A tryptophan on a surface helix is the landmark of this site on adenosylcobinamide kinase from Actinomycetota. It lies between a glycine-rich loop and a patch of threonine, alanine and phenylalanine side chains.

Target sequence: MALVVLTGGARSGKSGAAARLAAERGRHVVVAVAGVAAGDEEMAARIARHRRERPVDWATCEVIGRAPDEWLGSVQASDVLLLDCLGTLVTDLLWGAGSEPATEADADKTVRALIDALIAREGDTIIVTNEVGSGVVPVSRAGRLFRDVLGRANARLVSAADAAYLVVCGRCIDISVAPVDPVWPTER

Starting 65-residue minibinder: SEEKRRLLAIMMTLFYQYLANGDEEALRELIDIGKEDLGVEMEENEDPEKYVFRAFATIRKQMNQ

This is the structural model for those sequences.
């Protein structure tokens, strides 16, 4: 079994790359959809393209508004789980019940429980997430909390992953082979 | 209900776009959904994010009926 993480910016091609990876595995795929069709034409077209790229026999699991242990329990160990995307799911976990986390530690605890469950899952897992920290600094508490919590979640996932990719312009850069620590160049 | 779950997913996607990208238009669309689809009135001088949390609480109640 393998855990693979794909991160990148909007329209980087990460969802398509994740879908192609899932298809290459040759097993039954369950797509955990964390963001159903929005009202704007661009979001609807993106969802339609994903449906065309997926085999007809793939299952979908809508996860917004559901407890993680509930929907994770419905996915078989023999299934390839494709979660798209972690960012929207984290937003639901932190704010979807209509209240905000009392502390950053509470928010971290909630998200860490999900991350640990994904890491511990017996079965092939592909997680599509967002690169955070390269945009405009959020002015709101919720925005700063989201960036910090998701950033830590991504780092935890990548540290545990068997492979991790940064997707840029439709290309996958394997960041799992990159060193955790920089080193001084060798002196002559 | 399935219709309410889909609406919640749309609302969550918009809030995510606002949080991740600073997309003020997404926040405005989310507030419009709260007003028009859920009947949640926005109070004078209310913080938009606090309004959104009230809208999330409202749709979650409706889903449990």
């Amino acid at each position: 079994m393998a855990l693979v993480v794909l991160t990148g910016g909007a329209r980087s091609g990460k969802s398509g790359a994740a879908a192609r990876l899932a298809a290459e595995r040759g097993r039954h795929v369950v797509v955990a959809v964390a963001g159903v069709a929005a009202g704007d034409e661009e979001m609807a077209a993106r969802i339609a393209r994903h449906r065309r790229e997926r085999p007809v026999d793939w299952a979908t699991c809508e996860v917004i508004g559901r407890a993680p242990d509930e929907w994770l329990g419905s996915v078989q160990a023999s299934d390839v789980l494709l979660l798209d995307c972690l960012g929207t799911l984290v937003t639901d976990l932190l704010w979807g019940a209509g209240s905000e986390p009392a502390t950053e530690a509470d928010a971290d605890k909630t998200v860490r429980a999900l991350i640990d469950a994904l890491i511990a899952r017996e079965g092939d897992t592909i997680i599509v997430t967002n690169e955070v920290g390269s945009g405009v600094v959020p002015v709101s508490r919720a925005g700063r909390l989201f960036r910090d919590v998701l950033g830590r979640a991504n780092a935890r996932l990548v540290s545990a992953a068997d492979a991790a990719y940064l997707v840029v312009c439709g290309r996958c850069i394997d960041i799992s082979v990159a060193p955790v620590d920089p080193v001084w160049p060798t002196e002559r | 209900s399935e219709e309410k779950r889909r609406l919640l997913a749309i609302m969550m996607t918009l809030f995510y776009q606002y949080l991740a990208n600073g997309d003020e238009e997404a926040l405005r669309e989310l507030i419009d959904i709260g007003k028009e689809d859920l009947g949640v009135e926005m109070e004078e001088n209310e913080d938009p994010e606090k309004y959104v949390f009230r809208a999330f609480a409202t749709i979650r109640k409706q889903m449990n009926q």

The binder's first helix ran from the target's Val36 and Ile64 across Thr91 and Trp95 to Phe146, while its third helix covered Trp95 and the loop that follows. Each mutant was built on the incumbent, the best design up to that point. All structures and binding effects here came from a prediction model and are presumably reasonable estimates, but none was measured.

## Mutant 1

The substitution p.Ala57Arg replaced a small residue in the binder's third helix that only grazed the target's Ala97 and Gly98. The mutant scored above the starting design and became the incumbent. Arg57 lay against Gly98 and hydrogen-bonded to its backbone, and binder Met12 gained contact with target Thr88. The longer side chain probably helped by reaching a loop whose backbone alanine could scarcely touch.

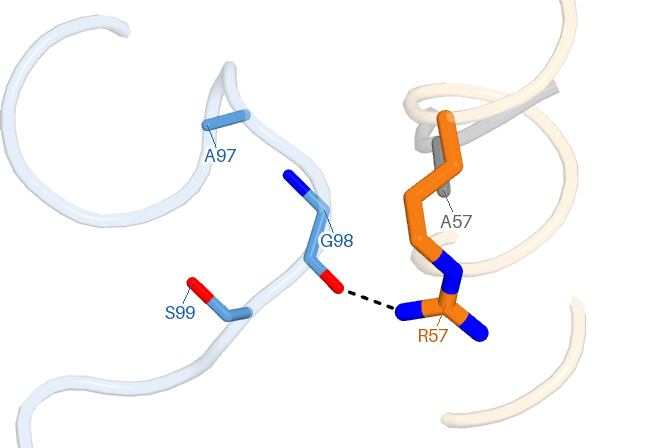
The p.Ala57Arg substitution beside target Ala97, Gly98 and Ser99, with the old side chain gray, the new one orange and target residues blue. Each close-up shows one of several predicted models, with close polar atoms joined by dashes; the text counts only contacts that most of the models share.

## Mutant 2

This mutant carried p.Arg6Asp + p.Leu19Gly + p.Glu29Ser + p.Arg60Ala. Binder Arg6 had sat near the target's like-charged Arg51, and Glu29 had no stable contact. Leu19 had rested on target Trp95, Ala142 and Phe146, while Arg60 had bonded to Asp92 and the Gly96 backbone. The combination was predicted to impair binding severely and was dropped. The model could no longer place the binder with confidence. Losing a hydrophobic anchor and a salt bridge together was a plausible cause, and glycine also tends to destabilize helices.

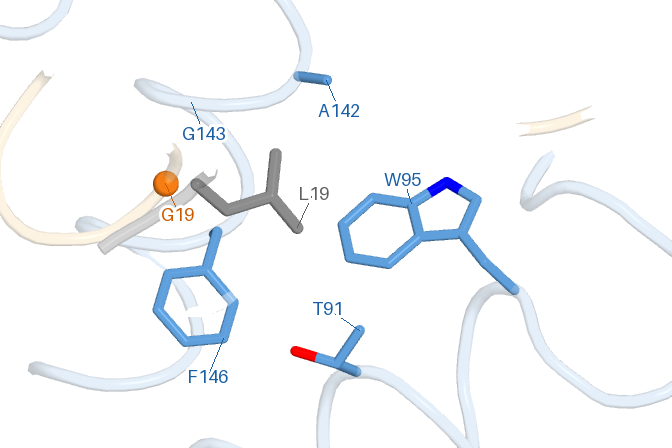
The p.Leu19Gly substitution with target Thr91, Trp95, Ala142, Gly143 and Phe146.

## Mutant 3

In p.Arg5Glu, the charge was reversed on a first-helix residue that had leaned against the target's Arg66, also positive. The score was essentially unchanged, and the incumbent stayed. Glu5 found no lasting partner, so any relief from repulsion may have been offset by the lost packing.

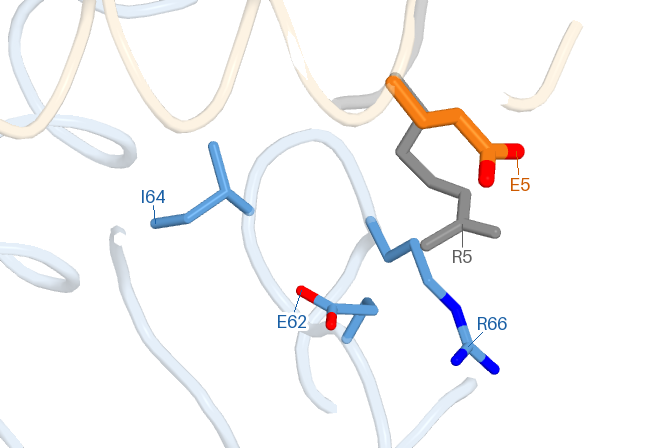
The p.Arg5Glu substitution near target Glu62, Ile64 and Arg66.

## Mutant 4

The pair p.Ile33Val + p.Glu49Trp changed a second-helix residue with no steady target contact and a third-helix glutamate that hydrogen-bonded to target Ser140. The modelled interaction got weaker, and neither was kept. Trp49 lay on target Ser140 and Ala142 without the hydrogen bond, while Val33 remained uninvolved. Trading a polar bond for bulk may have been a poor exchange, though the valine could also have loosened the binder's own fold.

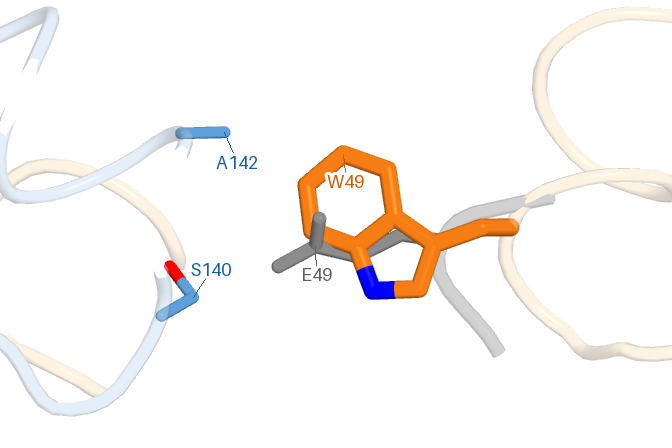
The p.Glu49Trp substitution beside target Ser140 and Ala142.

## Mutant 5

The substitution p.Ala9Val enlarged a first-helix residue that had brushed the target's Gly35, Val36 and Ile64. This mutant scored about level with the incumbent and was set aside. Val9 made firmer contact with Gly35 and Ile64, suggesting room for a branched side chain but little reward for it alone.

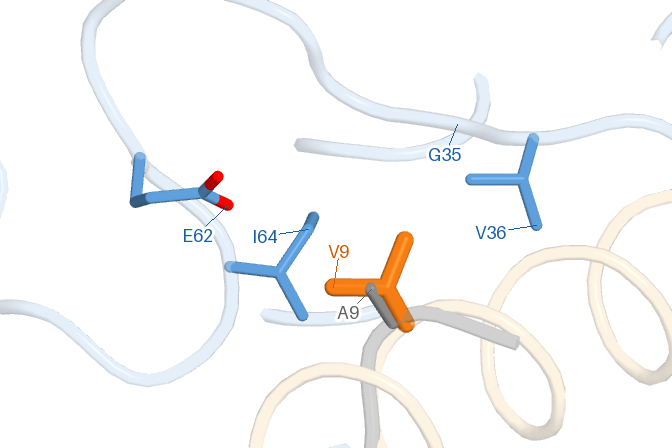
The p.Ala9Val substitution among target Gly35, Val36, Glu62 and Ile64.

## Mutant 6

Here p.Ala9Ile + p.Phe53Leu + p.Arg57Asn + p.Arg60Phe were combined. Besides the lightly engaged Ala9, they replaced Phe53, which covered target Trp95, Gly98 and Glu100, and the arginines that bonded to target Asp92, Gly96 and Gly98. By the score the result was far inferior, and it was discarded.

Ile9 met target Gly35 and Ile64, and Leu53 kept the old contacts and added Ser99. However, Asn57 hardly reached the loop, Phe60 merely rested on target Ala97, and binder Tyr16 lost its hydrogen bond to Asn130. Stripping the third helix of its polar bonds probably contributed, although no single substitution could be blamed.

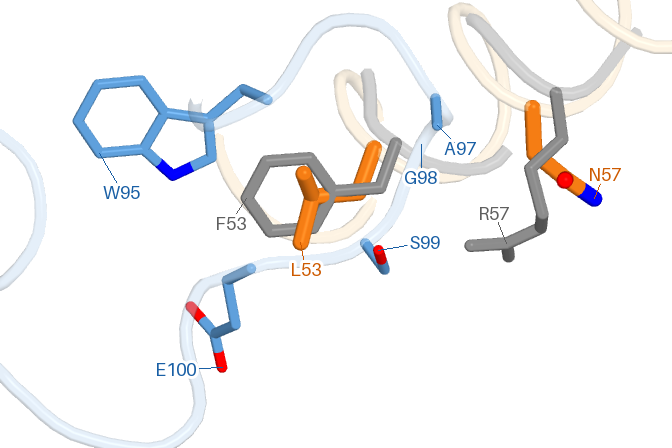
The p.Phe53Leu + p.Arg57Asn substitutions along target Trp95 and Ala97 to Glu100.

## Mutant 7

With p.Arg6Phe + p.Leu19Met, the binder exchanged the arginine near target Arg51 and the leucine on target Trp95, Ala142 and Phe146. Predicted binding hardly moved, so the incumbent was retained. Phe6 reached the target's Val36, Met43, Arg46, Ile47 and His50, Met19 added Thr91 and Gly143, and binder Glu2 formed a salt bridge with Arg51. The contacts did not explain why this broader interface brought no gain.

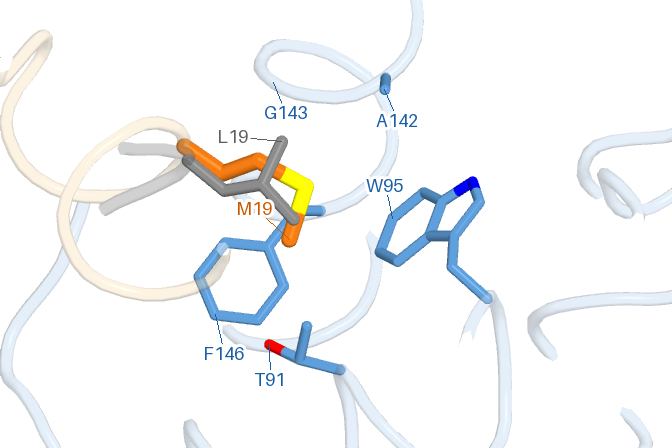
The p.Leu19Met substitution with target Thr91, Trp95, Ala142, Gly143 and Phe146.

## Mutant 8

The substitutions p.Met12Ile + p.Phe53Tyr affected both contacting helices. Met12 had spanned target Ile64, Thr88, Thr91, Asp92 and Gly96, and Phe53 had covered Trp95, Gly98 and Glu100. Together they were predicted to strengthen binding, and both entered the incumbent. Ile12 kept all those partners except Gly96, Tyr53 kept the same three, and binder Arg60 gained target Ala97. The less flexible isoleucine may have fitted more snugly, or the tyrosine hydroxyl may have suited the polar loop edge, but the contacts did not settle it.

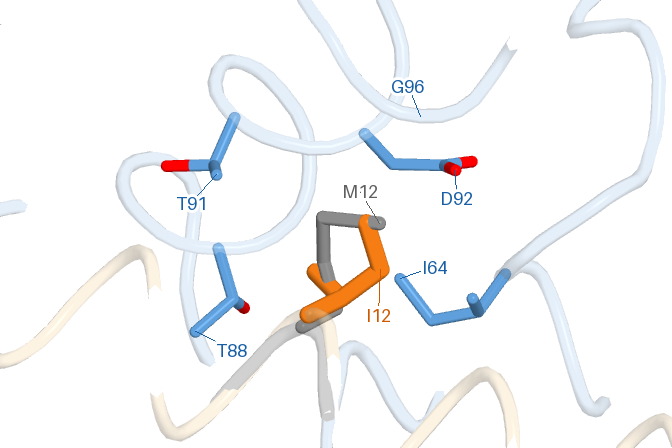
The p.Met12Ile substitution among target Ile64, Thr88, Thr91, Asp92 and Gly96.

## Mutant 9

This mutant combined p.Glu2Pro + p.Ala9Val + p.Ile12Ser + p.Glu49Arg. Binder Glu2 had been near the target's like-charged Glu62, Ala9 on Gly35 and Ile64, Ile12 on Ile64, Thr88, Thr91 and Asp92, and Glu49 bonded to Ser140. It scored far below the incumbent and was abandoned. Val9 added target Val36, but Pro2 had no steady contact, Ser12 scarcely reached its neighbours, and Arg49 lost the hydrogen bond. A small polar serine probably left a gap in the middle of the interface, though the other changes may have shared the cost.

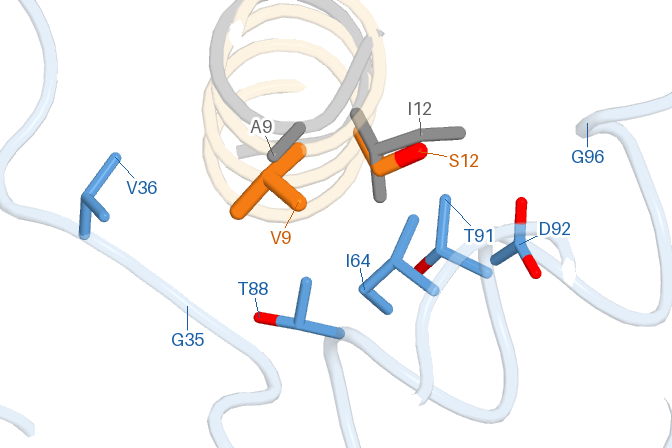
The p.Ile12Ser + p.Ala9Val substitutions with target Gly35, Val36, Ile64, Thr88, Thr91 and Asp92.

## Mutant 10

The set p.Glu2Asp + p.Arg5Trp + p.Ile10Ala + p.Arg57Lys replaced two residues near like charges on the target (Glu62 and Arg66), the isoleucine on Val36, and the arginine bonded to Gly98. The modelled interaction stayed about as strong, and nothing was carried forward. Trp5 lay on target Glu62 and Ile64 and bonded to the Ile64 backbone, while binder Lys50 paired with Glu100. Asp2 had no steady partner, Ala10 nearly lost Val36, and Lys57 touched Gly98 without a hydrogen bond. Gains and losses may have cancelled.

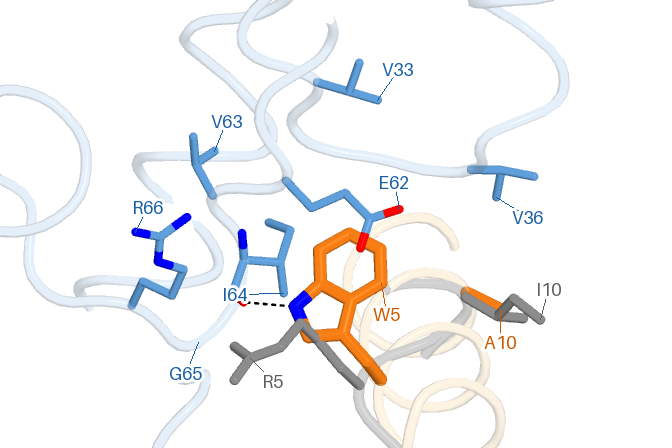
The p.Arg5Trp + p.Ile10Ala substitutions near target Val36, Glu62, Ile64 and Arg66.

## Mutant 11

The substitution p.Tyr16Met removed a first-helix ring that had touched target Gly87, Thr88, Thr91 and Phe146 and hydrogen-bonded to Asn130. The mutant was neither superior nor inferior by the score, and tyrosine stayed. Met16 lost Asn130 but kept the other four partners, which suggested that filling this space could matter more than the hydrogen bond.

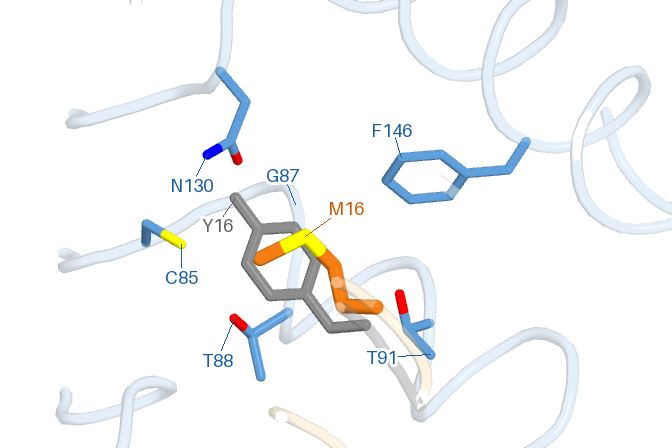
The p.Tyr16Met substitution among target Gly87, Thr88, Thr91, Asn130 and Phe146.

## Mutant 12

In p.Glu2Gln + p.Ile12Leu + p.Tyr16Leu + p.Arg57Leu, the glutamate near target Glu62 was neutralized. Leucines replaced Ile12 and Tyr16, which shared target Thr88 and Thr91, and Arg57, which bonded to Gly98. This was predicted to weaken binding greatly, and the incumbent stood. Gln2 only skimmed target Glu62, Leu12 lost Thr88, Leu16 lost Thr91 and Asn130, and Leu57 fell almost clear of the loop. Leucine preserved hydrophobicity at position 12, but the losses of fit and polar bonding probably added up across the three sites.

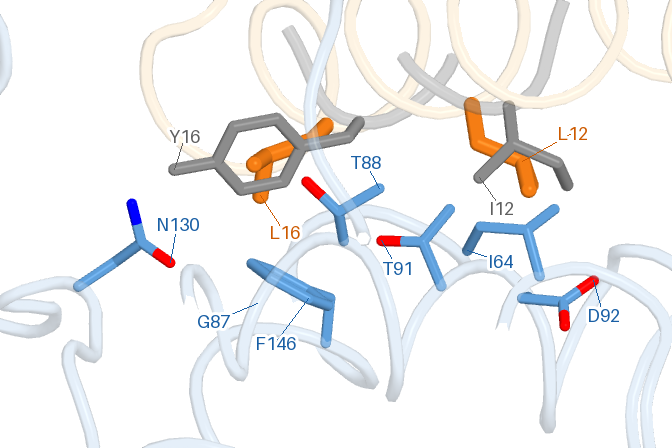
The p.Tyr16Leu + p.Ile12Leu substitutions with target Ile64, Thr88, Thr91, Asn130 and Phe146.

## Mutant 13

The substitutions p.Ala9Val + p.Ile10Glu + p.Tyr16His + p.Ala20Leu all lay in the first helix. Ala9 had touched target Gly35 and Ile64, Ile10 had touched Val36, Tyr16 had bonded to Asn130, and Ala20 had met Phe146. The modelled interaction got stronger, and all four joined the incumbent.

Val9 picked up target Val36 as Glu10 let go of it. His16 kept the Asn130 hydrogen bond and the packing on Gly87, Thr88, Thr91 and Phe146, while Leu20 reached both Asn130 and Phe146. The smaller ring may have made room for the leucine. Valine alone had been neutral earlier, but the source of the gain was not isolated.

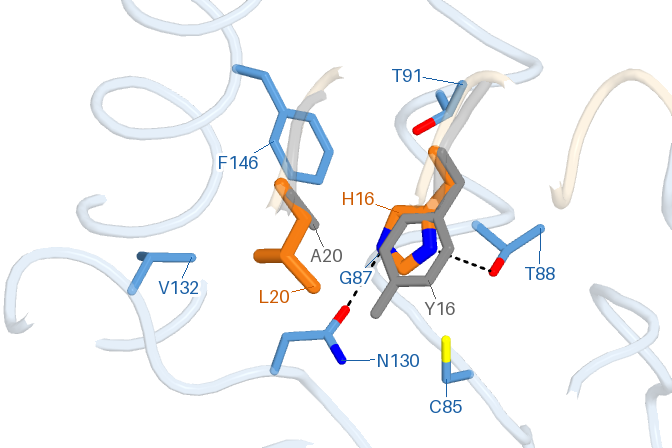
The p.Tyr16His + p.Ala20Leu substitutions near target Gly87, Thr88, Thr91, Asn130 and Phe146.

## Mutant 14

With p.Phe56Tyr, a hydroxyl was added to the third-helix ring resting on target Trp95 and Gly96. The mutant fell far below the incumbent in score and was not kept. Tyr56 held both contacts and hydrogen-bonded to target Asp92, and Tyr53 gained bonds to the Ser99 and Glu100 backbone. However, binder Val9 lost Ile64, His16 lost Thr91, and Tyr53 lost Gly98. Accommodating the hydroxyl may have shifted the binder, costing more in packing than the new bonds returned.

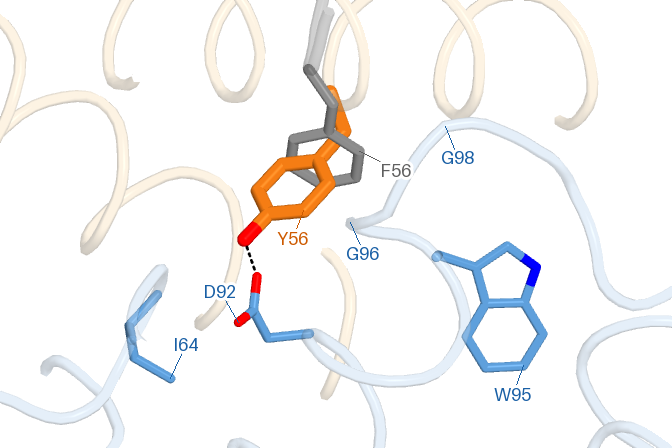
The p.Phe56Tyr substitution with target Ile64, Asp92, Trp95, Gly96 and Gly98.

## Mutant 15

The substitution p.Ile12Leu, this time alone, swapped the residue on target Ile64, Thr91 and Asp92 for its isomer. It was predicted to impair binding, so isoleucine remained. Leu12 had the same partners, leaving the loss unexplained by contacts. The position of the side-chain branch presumably affected the fit.

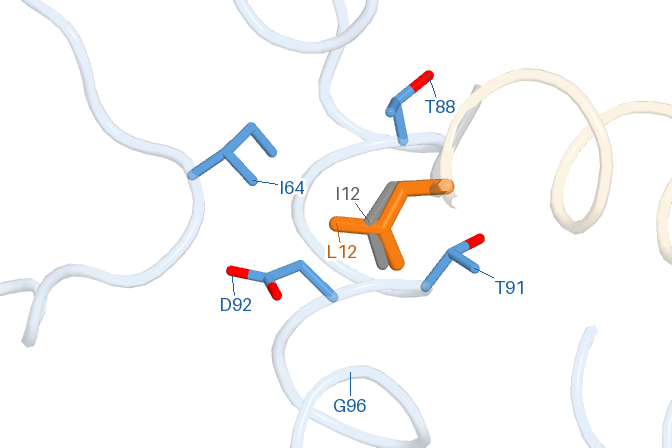
The p.Ile12Leu substitution among target Ile64, Thr88, Thr91, Asp92 and Gly96.

## What the target favored

The best design was mutant 13, which scored far above the start and had a confidently predicted interface. It carried p.Ala9Val + p.Ile10Glu + p.Met12Ile + p.Tyr16His + p.Ala20Leu + p.Phe53Tyr + p.Ala57Arg.

Final sequence: SEEKRRLLVEMITLFHQYLLNGDEEALRELIDIGKEDLGVEMEENEDPEKYVYRAFRTIRKQMNQ

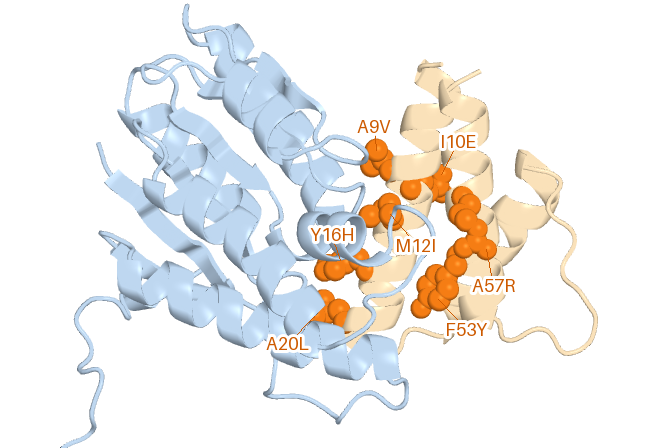
The final complex, with the target pale blue, the binder pale orange and side chains that differ from the start as orange spheres.

Along the binder's first helix, the predictions favored close, mostly hydrophobic packing. Position 12 preferred isoleucine to leucine against target Ile64, Thr91 and Asp92. Position 16 accepted tyrosine, methionine or histidine near Asn130, and the best design paired histidine with Leu20 over target Phe146. Phe15 and a leucine or methionine at 19 covered target Trp95.

On the third helix, they favored aromatic rings at 53 and 56 against target Trp95, with phenylalanine specifically at 56. Long, positive side chains suited 57 and 60, where arginines bonded to the target's loop backbone and Asp92.

The changes to avoid were tyrosine at 56 and leucine at 12. Evidence from combined substitutions also argued against very small residues at 12 or 19, losing Arg60, and replacing Glu49 with tryptophan or arginine. Extra contacts near the binder's N-terminus brought no clear predicted gain.